# Minibinder variants against a DUF4157 domain-containing protein

An exposed loop aspartate, flanked by a serine and a proline, marks this site on a DUF4157 domain-containing protein from unclassified Chloroflexota. A 70-residue minibinder lays its first helix across it. All structures and binding outcomes here are computed, with no affinity measurements behind them.

Target sequence: MRVIRYCGRERLPGGERIWRRLALRAGFAGTLCVFGYGVGGRPGGEQRKAERTGELGGIGLADYEPGLIRVWLPCACQAADLDPDQLAAEGSDPLSSFAHELGHHVQHRRRGAYWNEAVAERYGRLLLRELS

Starting binder, the first running best: SLGIPSPALHLLFWAAYLGKVEVSKKALRQVIESKASEDVRRKAQEALDKVEKGDEKPSDIMNDFIEAIF

In silico complex, binder last:
Amino acid sequence: MRVIRYCGRERLPGGERIWRRLALRAGFAGTLCVFGYGVGGRPGGEQRKAERTGELGGIGLADYEPGLIRVWLPCACQAADLDPDQLAAEGSDPLSSFAHELGHHVQHRRRGAYWNEAVAERYGRLLLRELS
Amino acid sequence: SLGIPSPALHLLFWAAYLGKVEVSKKALRQVIESKASEDVRRKAQEALDKVEKGDEKPSDIMNDFIEAIF
């Protein structure tokens, strides 16, 4: 897997090794791009919508297409306002968002289509469970 | 498996990103109280002691902890 960073951070959350382990388990060998909040254009409108609704990450925090996963880090200021119990229940941390998109890759490999969000989420949760 | 429950896993990943002290402490306490191995629980206690001491950035402590156990 090729990793490209547009987030201004020296380290991926949790360290790059765990991101690569998830990708290996899913059989994803494509490109991962990691963007900071509001970087890269696409999630600006989606992030503003999520801010208005109070959702972390909202629609478009990450996406999948064959050979490419893009992850936009959530707004750290907004996430920092949530208490630990809210964060523990909120499965949109950066690694869980990546696992969801890997779920689309697993769906694509197994079923040919990759657009079903519920199926992608189930595969993503299985990938994360193998870590825990 | 490491024996870490999913809520603690999410909280660990948030703590590594946010660097918030209370999120970090809660994540580490949940690991200490879990069915994880003695080695994992001991490393979580060591990380918790560092967070409470306050000499290091919580996000650095949490990233190092995650890299040590995964």

## 1. His10Tyr

In the His10Tyr design, the binder's predicted hold on the target is far weaker. In helix 1, His10 hydrogen-bonds to target Asp93 and Ser96. Tyrosine may be too large for this polar spot, but the mutant cannot be placed reliably enough to tell.

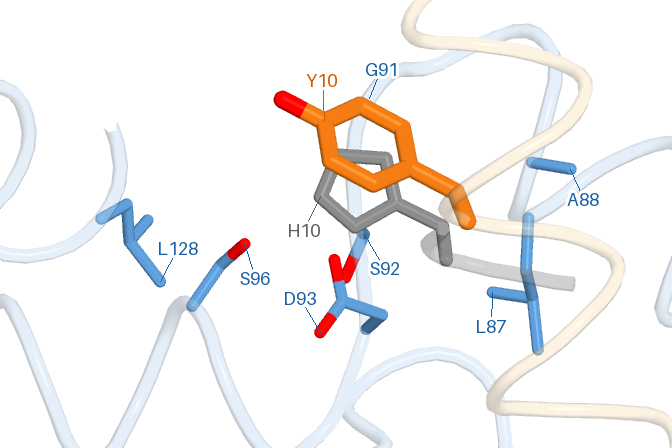
His10Tyr, with the old side chain gray, the new one orange, and target residues including Asp93 and Ser96 blue. Each close-up shows one of several predicted models, with close polar atoms joined by dashes; a bond that most other predictions lack is treated as absent in the text.

## 2. Glu67Trp

With Glu67Trp, the binder is predicted to hold the target less firmly. This helix 4 position gives up a salt bridge to target Arg11 and contact with Gly15 to lie against Arg17. Binder Trp14 also loses contacts, so the bulky ring may disturb the wider fit.

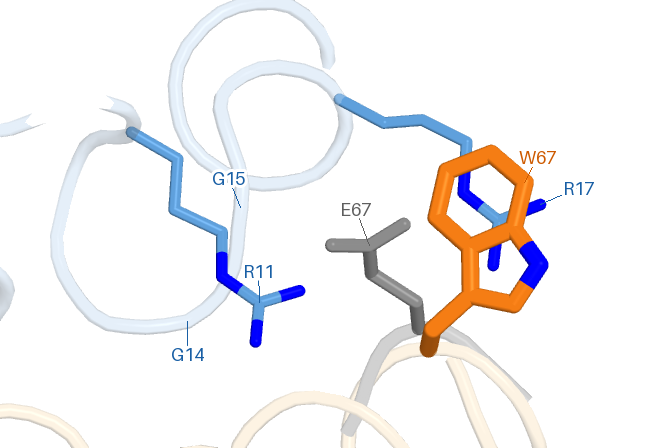
Glu67Trp beside target Arg11, Gly15 and Arg17.

## 3. Leu9Ser

Once Leu9Ser is introduced, modelled binding is neither appreciably tighter nor weaker. The helix 1 leucine only grazes target Leu128 and Ser132, and serine's new hydrogen bond to Ser132 brings no evident benefit.

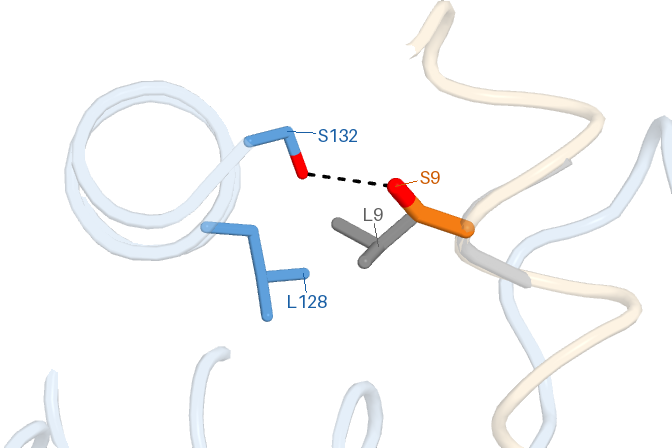
Leu9Ser beside target Leu128 and Ser132.

## 4. Glu67Gln

For Glu67Gln, the predicted verdict is a roughly equivalent binder. Glutamine keeps the backbone hydrogen bond to target Arg17 but loses the Arg11 salt bridge and Gly15 contact. The charge appears dispensable, which points to bulk as tryptophan's problem.

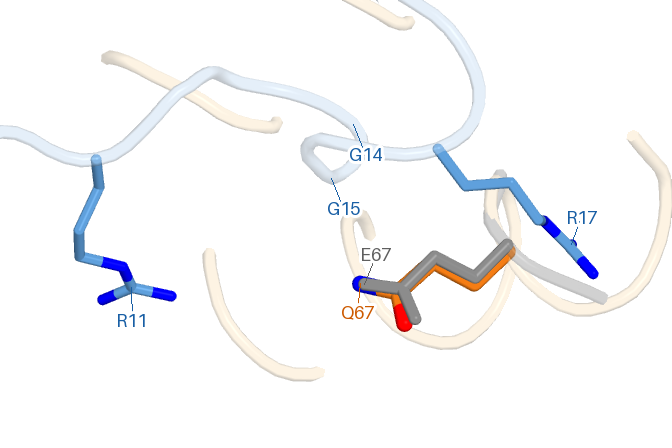
Glu67Gln beside target Arg11, Gly15 and Arg17.

## 5. Ser6Leu and Tyr17His

Pairing Ser6Leu with Tyr17His improves predicted binding, making this design the running best. Early in helix 1, leucine rests on target Leu128, where serine merely brushed Ser132. Further along, histidine retains tyrosine's contacts with target Pro13, Leu73, Pro74 and Pro94, and replaces packing against Arg9 with an added hydrogen bond. Either mutation could supply the gain.

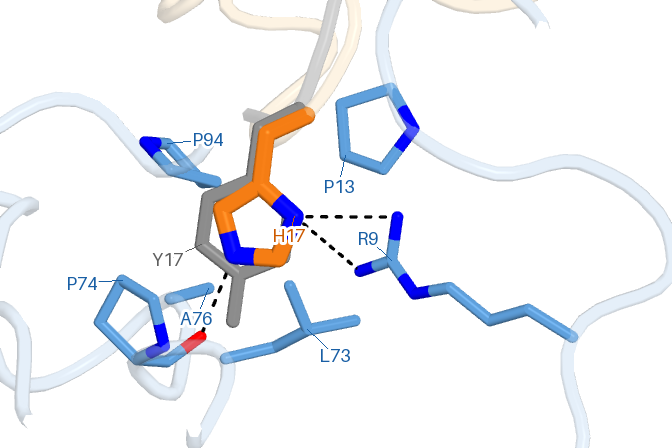
Tyr17His among target Arg9, Pro13, Leu73, Pro74 and Pro94.

## 6. His17Leu

In the His17Leu design, the computed hold is stronger, and the mutation is carried forward. Leucine gives up histidine's side-chain hydrogen bonds to target Arg9 and the Pro74 backbone, yet still sits among Pro13, Leu73, Pro74 and Pro94. This largely nonpolar pocket probably suits an aliphatic chain better than a polar ring. Elsewhere, binder Asp60 gains a salt bridge to target Arg11.

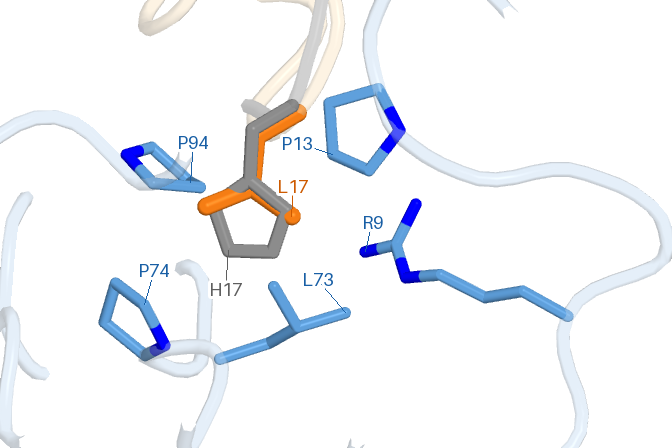
His17Leu among target Arg9, Pro13, Leu73, Pro74 and Pro94.

## 7. Phe13Ile

With Phe13Ile, the binder is expected to grip more firmly, and this becomes the running best. In mid-helix 1, isoleucine keeps target Pro13, Asp93 and Leu95 but releases Gly14 and Ile18. Binder Ile66 now reaches target Ile18, and binder Leu11 reaches target Pro84. The smaller side chain may let the helices settle, although some contacts go, including the binder's Asp60 salt bridge.

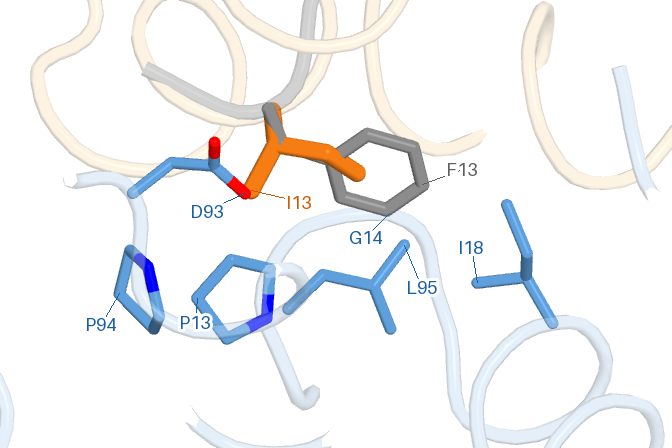
Phe13Ile near target Pro13, Ile18, Asp93 and Leu95.

## 8. Leu6Ile

Once Leu6Ile is introduced, predicted affinity stays about level. Isoleucine keeps target Leu128 and loses Arg129, suggesting that the latter contact matters little. Leucine stays.

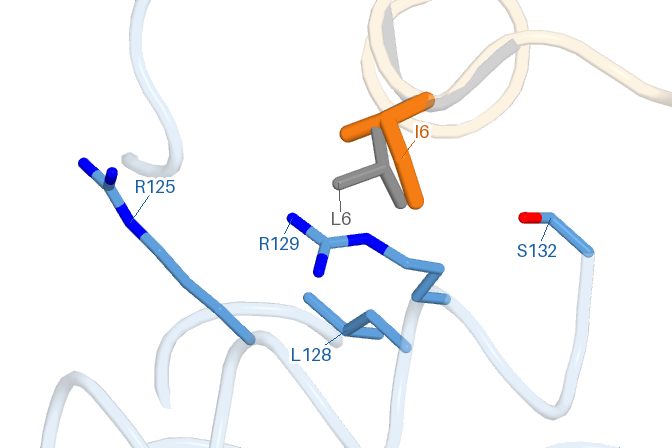
Leu6Ile near target Leu128 and Arg129.

## 9. Leu11Val and Phe70Met

For Leu11Val with Phe70Met, the computed verdict is a comparable binder, and neither is kept. In helix 1, the shorter valine retains target Ala88 but loses Pro84 and Leu87. At the binder's C-terminus, methionine keeps target Ile18, leaves Leu131 and lies against Arg17 and Arg21. The mutations may each be harmless or may offset each other.

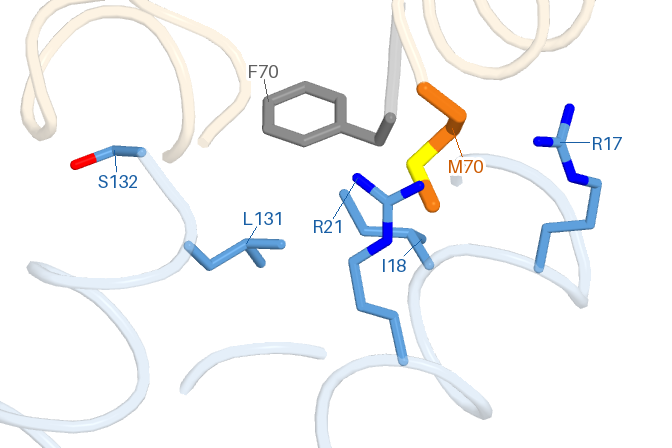
Phe70Met near target Arg17, Ile18, Arg21 and Leu131.

## 10. Lys26Met

Lys26Met hardly moves predicted binding. Methionine preserves this helix 2 position's contact with target Pro84 but cannot form the salt bridge to Asp85, which therefore seems to contribute little.

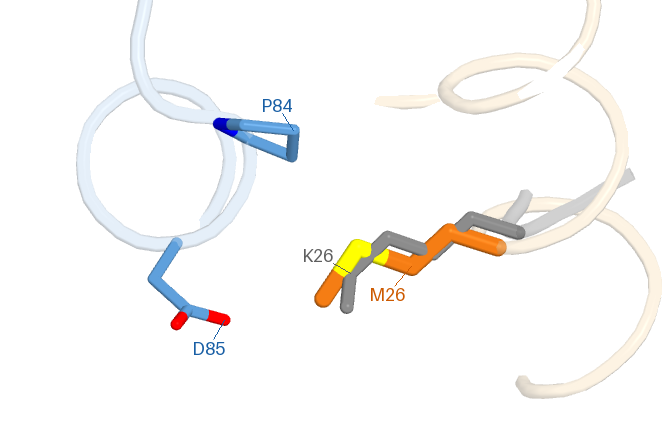
Lys26Met beside target Pro84 and Asp85.

## 11. Leu2Ala and Asp39Glu

In the design with Leu2Ala and Asp39Glu, the modelled hold is essentially unchanged. Binder position 2, in the opening loop, hydrogen-bonds to target Ser132 backbone to backbone, which alanine does too. Position 39, in helix 3, makes no lasting target contact with either side chain.

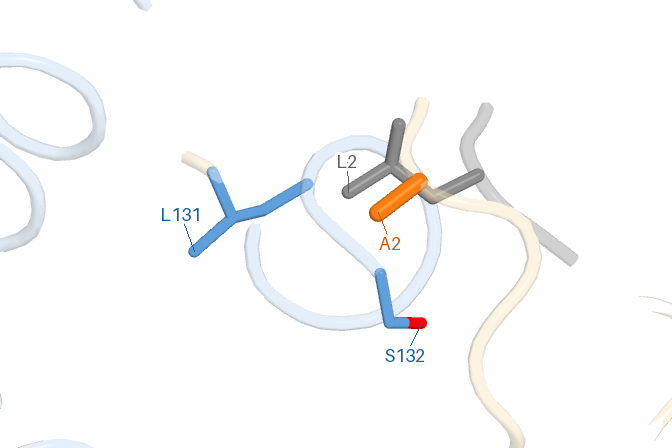
Leu2Ala beside target Leu131 and Ser132.

## 12. Asp64Glu

With Asp64Glu, the binder is predicted to hold about as firmly. The longer acid in helix 4 loses the salt bridge to target Arg11, another ion pair that looks expendable, perhaps because water competes for it.

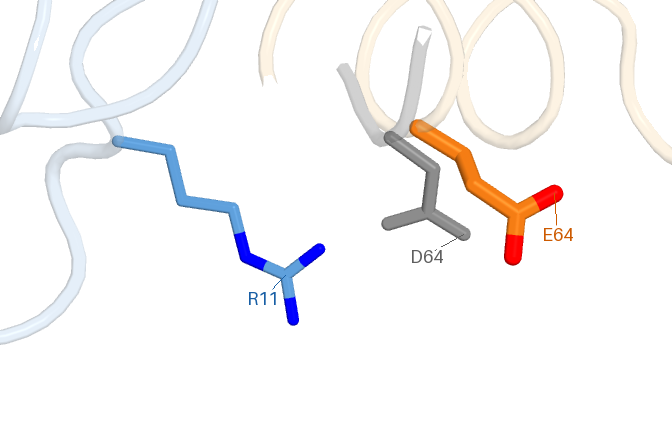
Asp64Glu near target Arg11.

## 13. Ala16Phe and Asp64Tyr

Once Ala16Phe and Asp64Tyr are introduced, the design becomes a far weaker predicted binder. In helix 1, phenylalanine adds target Arg11 to alanine's Pro13 contact, while tyrosine loses the Arg11 salt bridge. Binder Leu17 loses target Arg9 and Pro74. Since Asp64Glu shed that bridge harmlessly, crowding at position 16 is plausible, but neither mutation is tested alone.

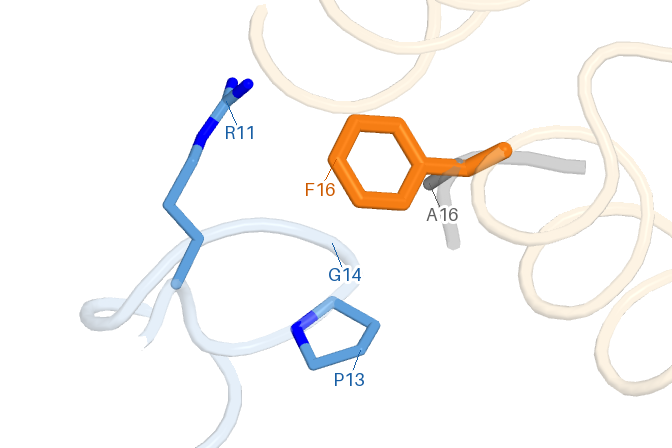
Ala16Phe beside target Arg11, Pro13 and Gly14.

## 14. Leu11Trp and Glu67Tyr

For Leu11Trp with Glu67Tyr, the predicted verdict is an impaired binder. Tryptophan keeps target Pro84 and Ala88 but loses Leu87, and binder Pro7 and Lys26 lose their packing nearby. Tyrosine leaves target Arg11 and Gly15 for Arg17, echoing Glu67Trp. Either large ring could be responsible.

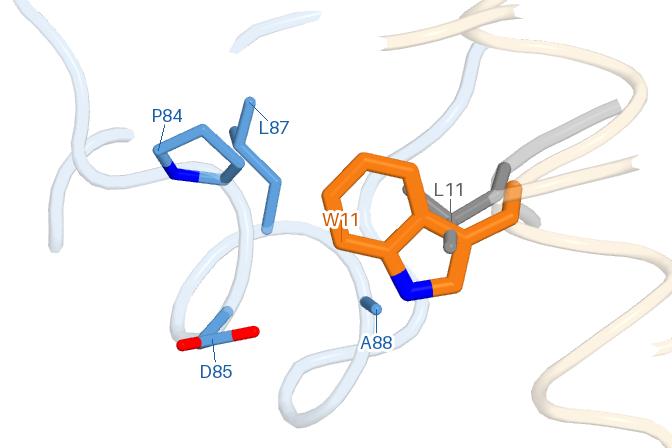
Leu11Trp beside target Pro84, Leu87 and Ala88.

## 15. Leu17Lys

Leu17Lys leaves computed binding about where it is, so leucine stays. Lysine loses target Arg9 and Pro94 but still lies along Pro13 and Pro74, adding a salt bridge to Glu10 and a hydrogen bond to the Pro74 backbone. Its aliphatic stem may stand in for leucine while its charge finds partners.

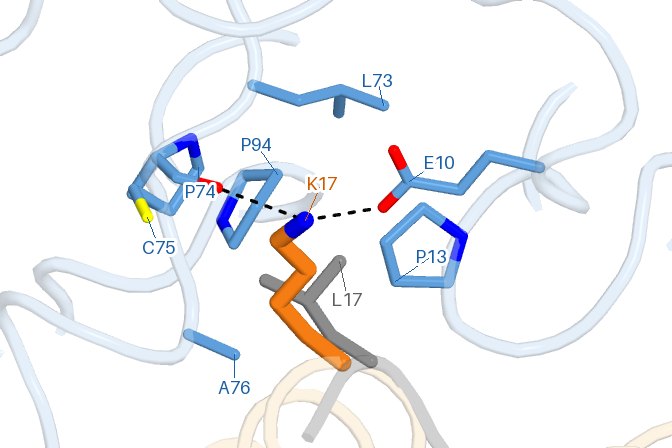
Leu17Lys among target Glu10, Pro13, Pro74 and Pro94.

## 16. Ile13His

In the Ile13His design, the predicted hold is much weaker. Histidine keeps target Asp93 and Leu95 and trades Pro13 for Ile18, which binder Ile66 no longer touches. These shifts alone hardly explain so large a drop; burying a polar ring without a hydrogen-bond partner might.

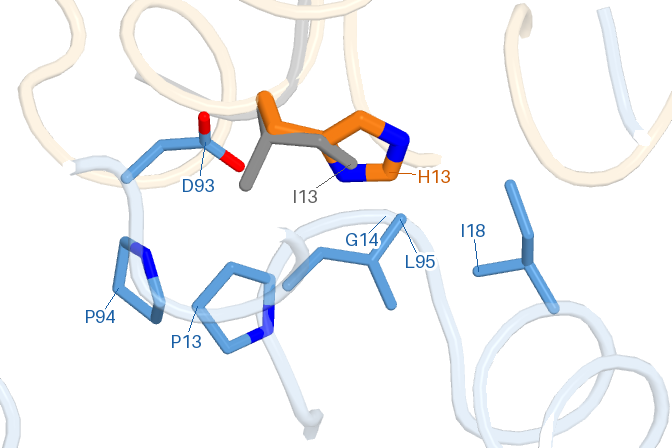
Ile13His near target Pro13, Ile18, Asp93 and Leu95.

## 17. Ser1Pro and Pro7Lys

With Ser1Pro and Pro7Lys, the binder is expected to hold the target much as before. Its first residue only skims the target's C-terminal end in either form, and in helix 1 lysine takes over proline's contact with target Ala88.

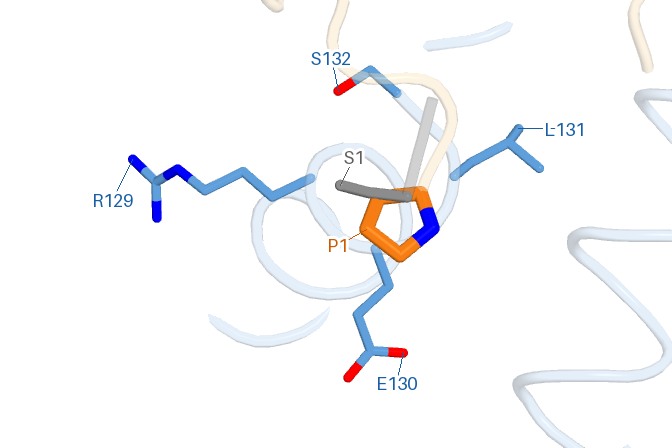
Ser1Pro near target Arg129, Glu130, Leu131 and Ser132.

## 18. Lys20Arg

Once Lys20Arg is introduced, modelled binding is no noticeably different. In the loop after helix 1, both basic side chains make only glancing contact with target Ala79 and Ala80, and arginine also brushes Leu82.

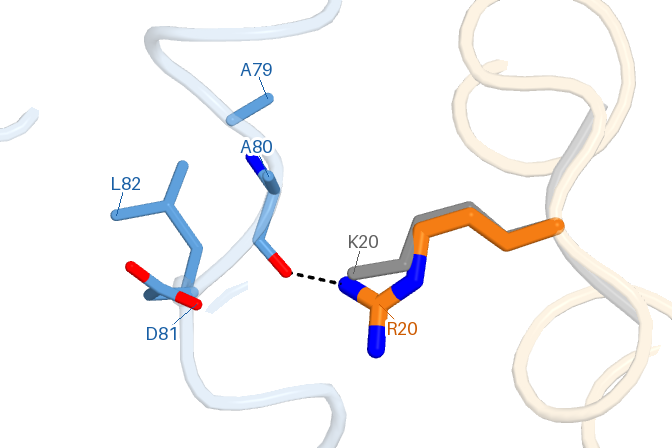
Lys20Arg near target Ala79, Ala80 and Leu82.

## The overall best design

Design 7 is the overall best, with far better predicted binding than the start. It carries Ser6Leu, Phe13Ile and Tyr17Leu.

Final sequence: SLGIPLPALHLLIWAALLGKVEVSKKALRQVIESKASEDVRRKAQEALDKVEKGDEKPSDIMNDFIEAIF

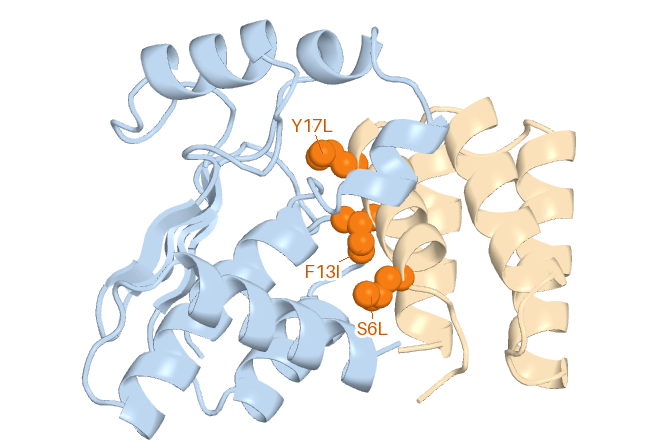
The final complex, with the target pale blue, the binder pale orange and side chains that differ from the start as orange spheres.

## What this target wants

The predictions favor a largely nonpolar face on binder helix 1. Position 13, against target Pro13, Asp93 and Leu95, prefers isoleucine to phenylalanine or histidine. Position 17, among the target's prolines, does best with leucine or lysine. Leucine and isoleucine serve alike at position 6, against target Leu128, though their benefit is not isolated. Binder His10, which meets target Ala88 and Gly91 in the final model, is worth keeping. Binder Trp14 and Leu18 extend this face but are never varied.

Binder helix 4 covers the target from Arg11 to Ile18, and the binder's opening loop holds target Ser132 through backbone hydrogen bonds. Salt bridges from binder positions 26, 64 and 67 each appear dispensable singly. The predictions disfavor tyrosine at binder position 10, histidine at 13 and tryptophan at 67, as well as paired aromatic replacements at 16 and 64 or at 11 and 67.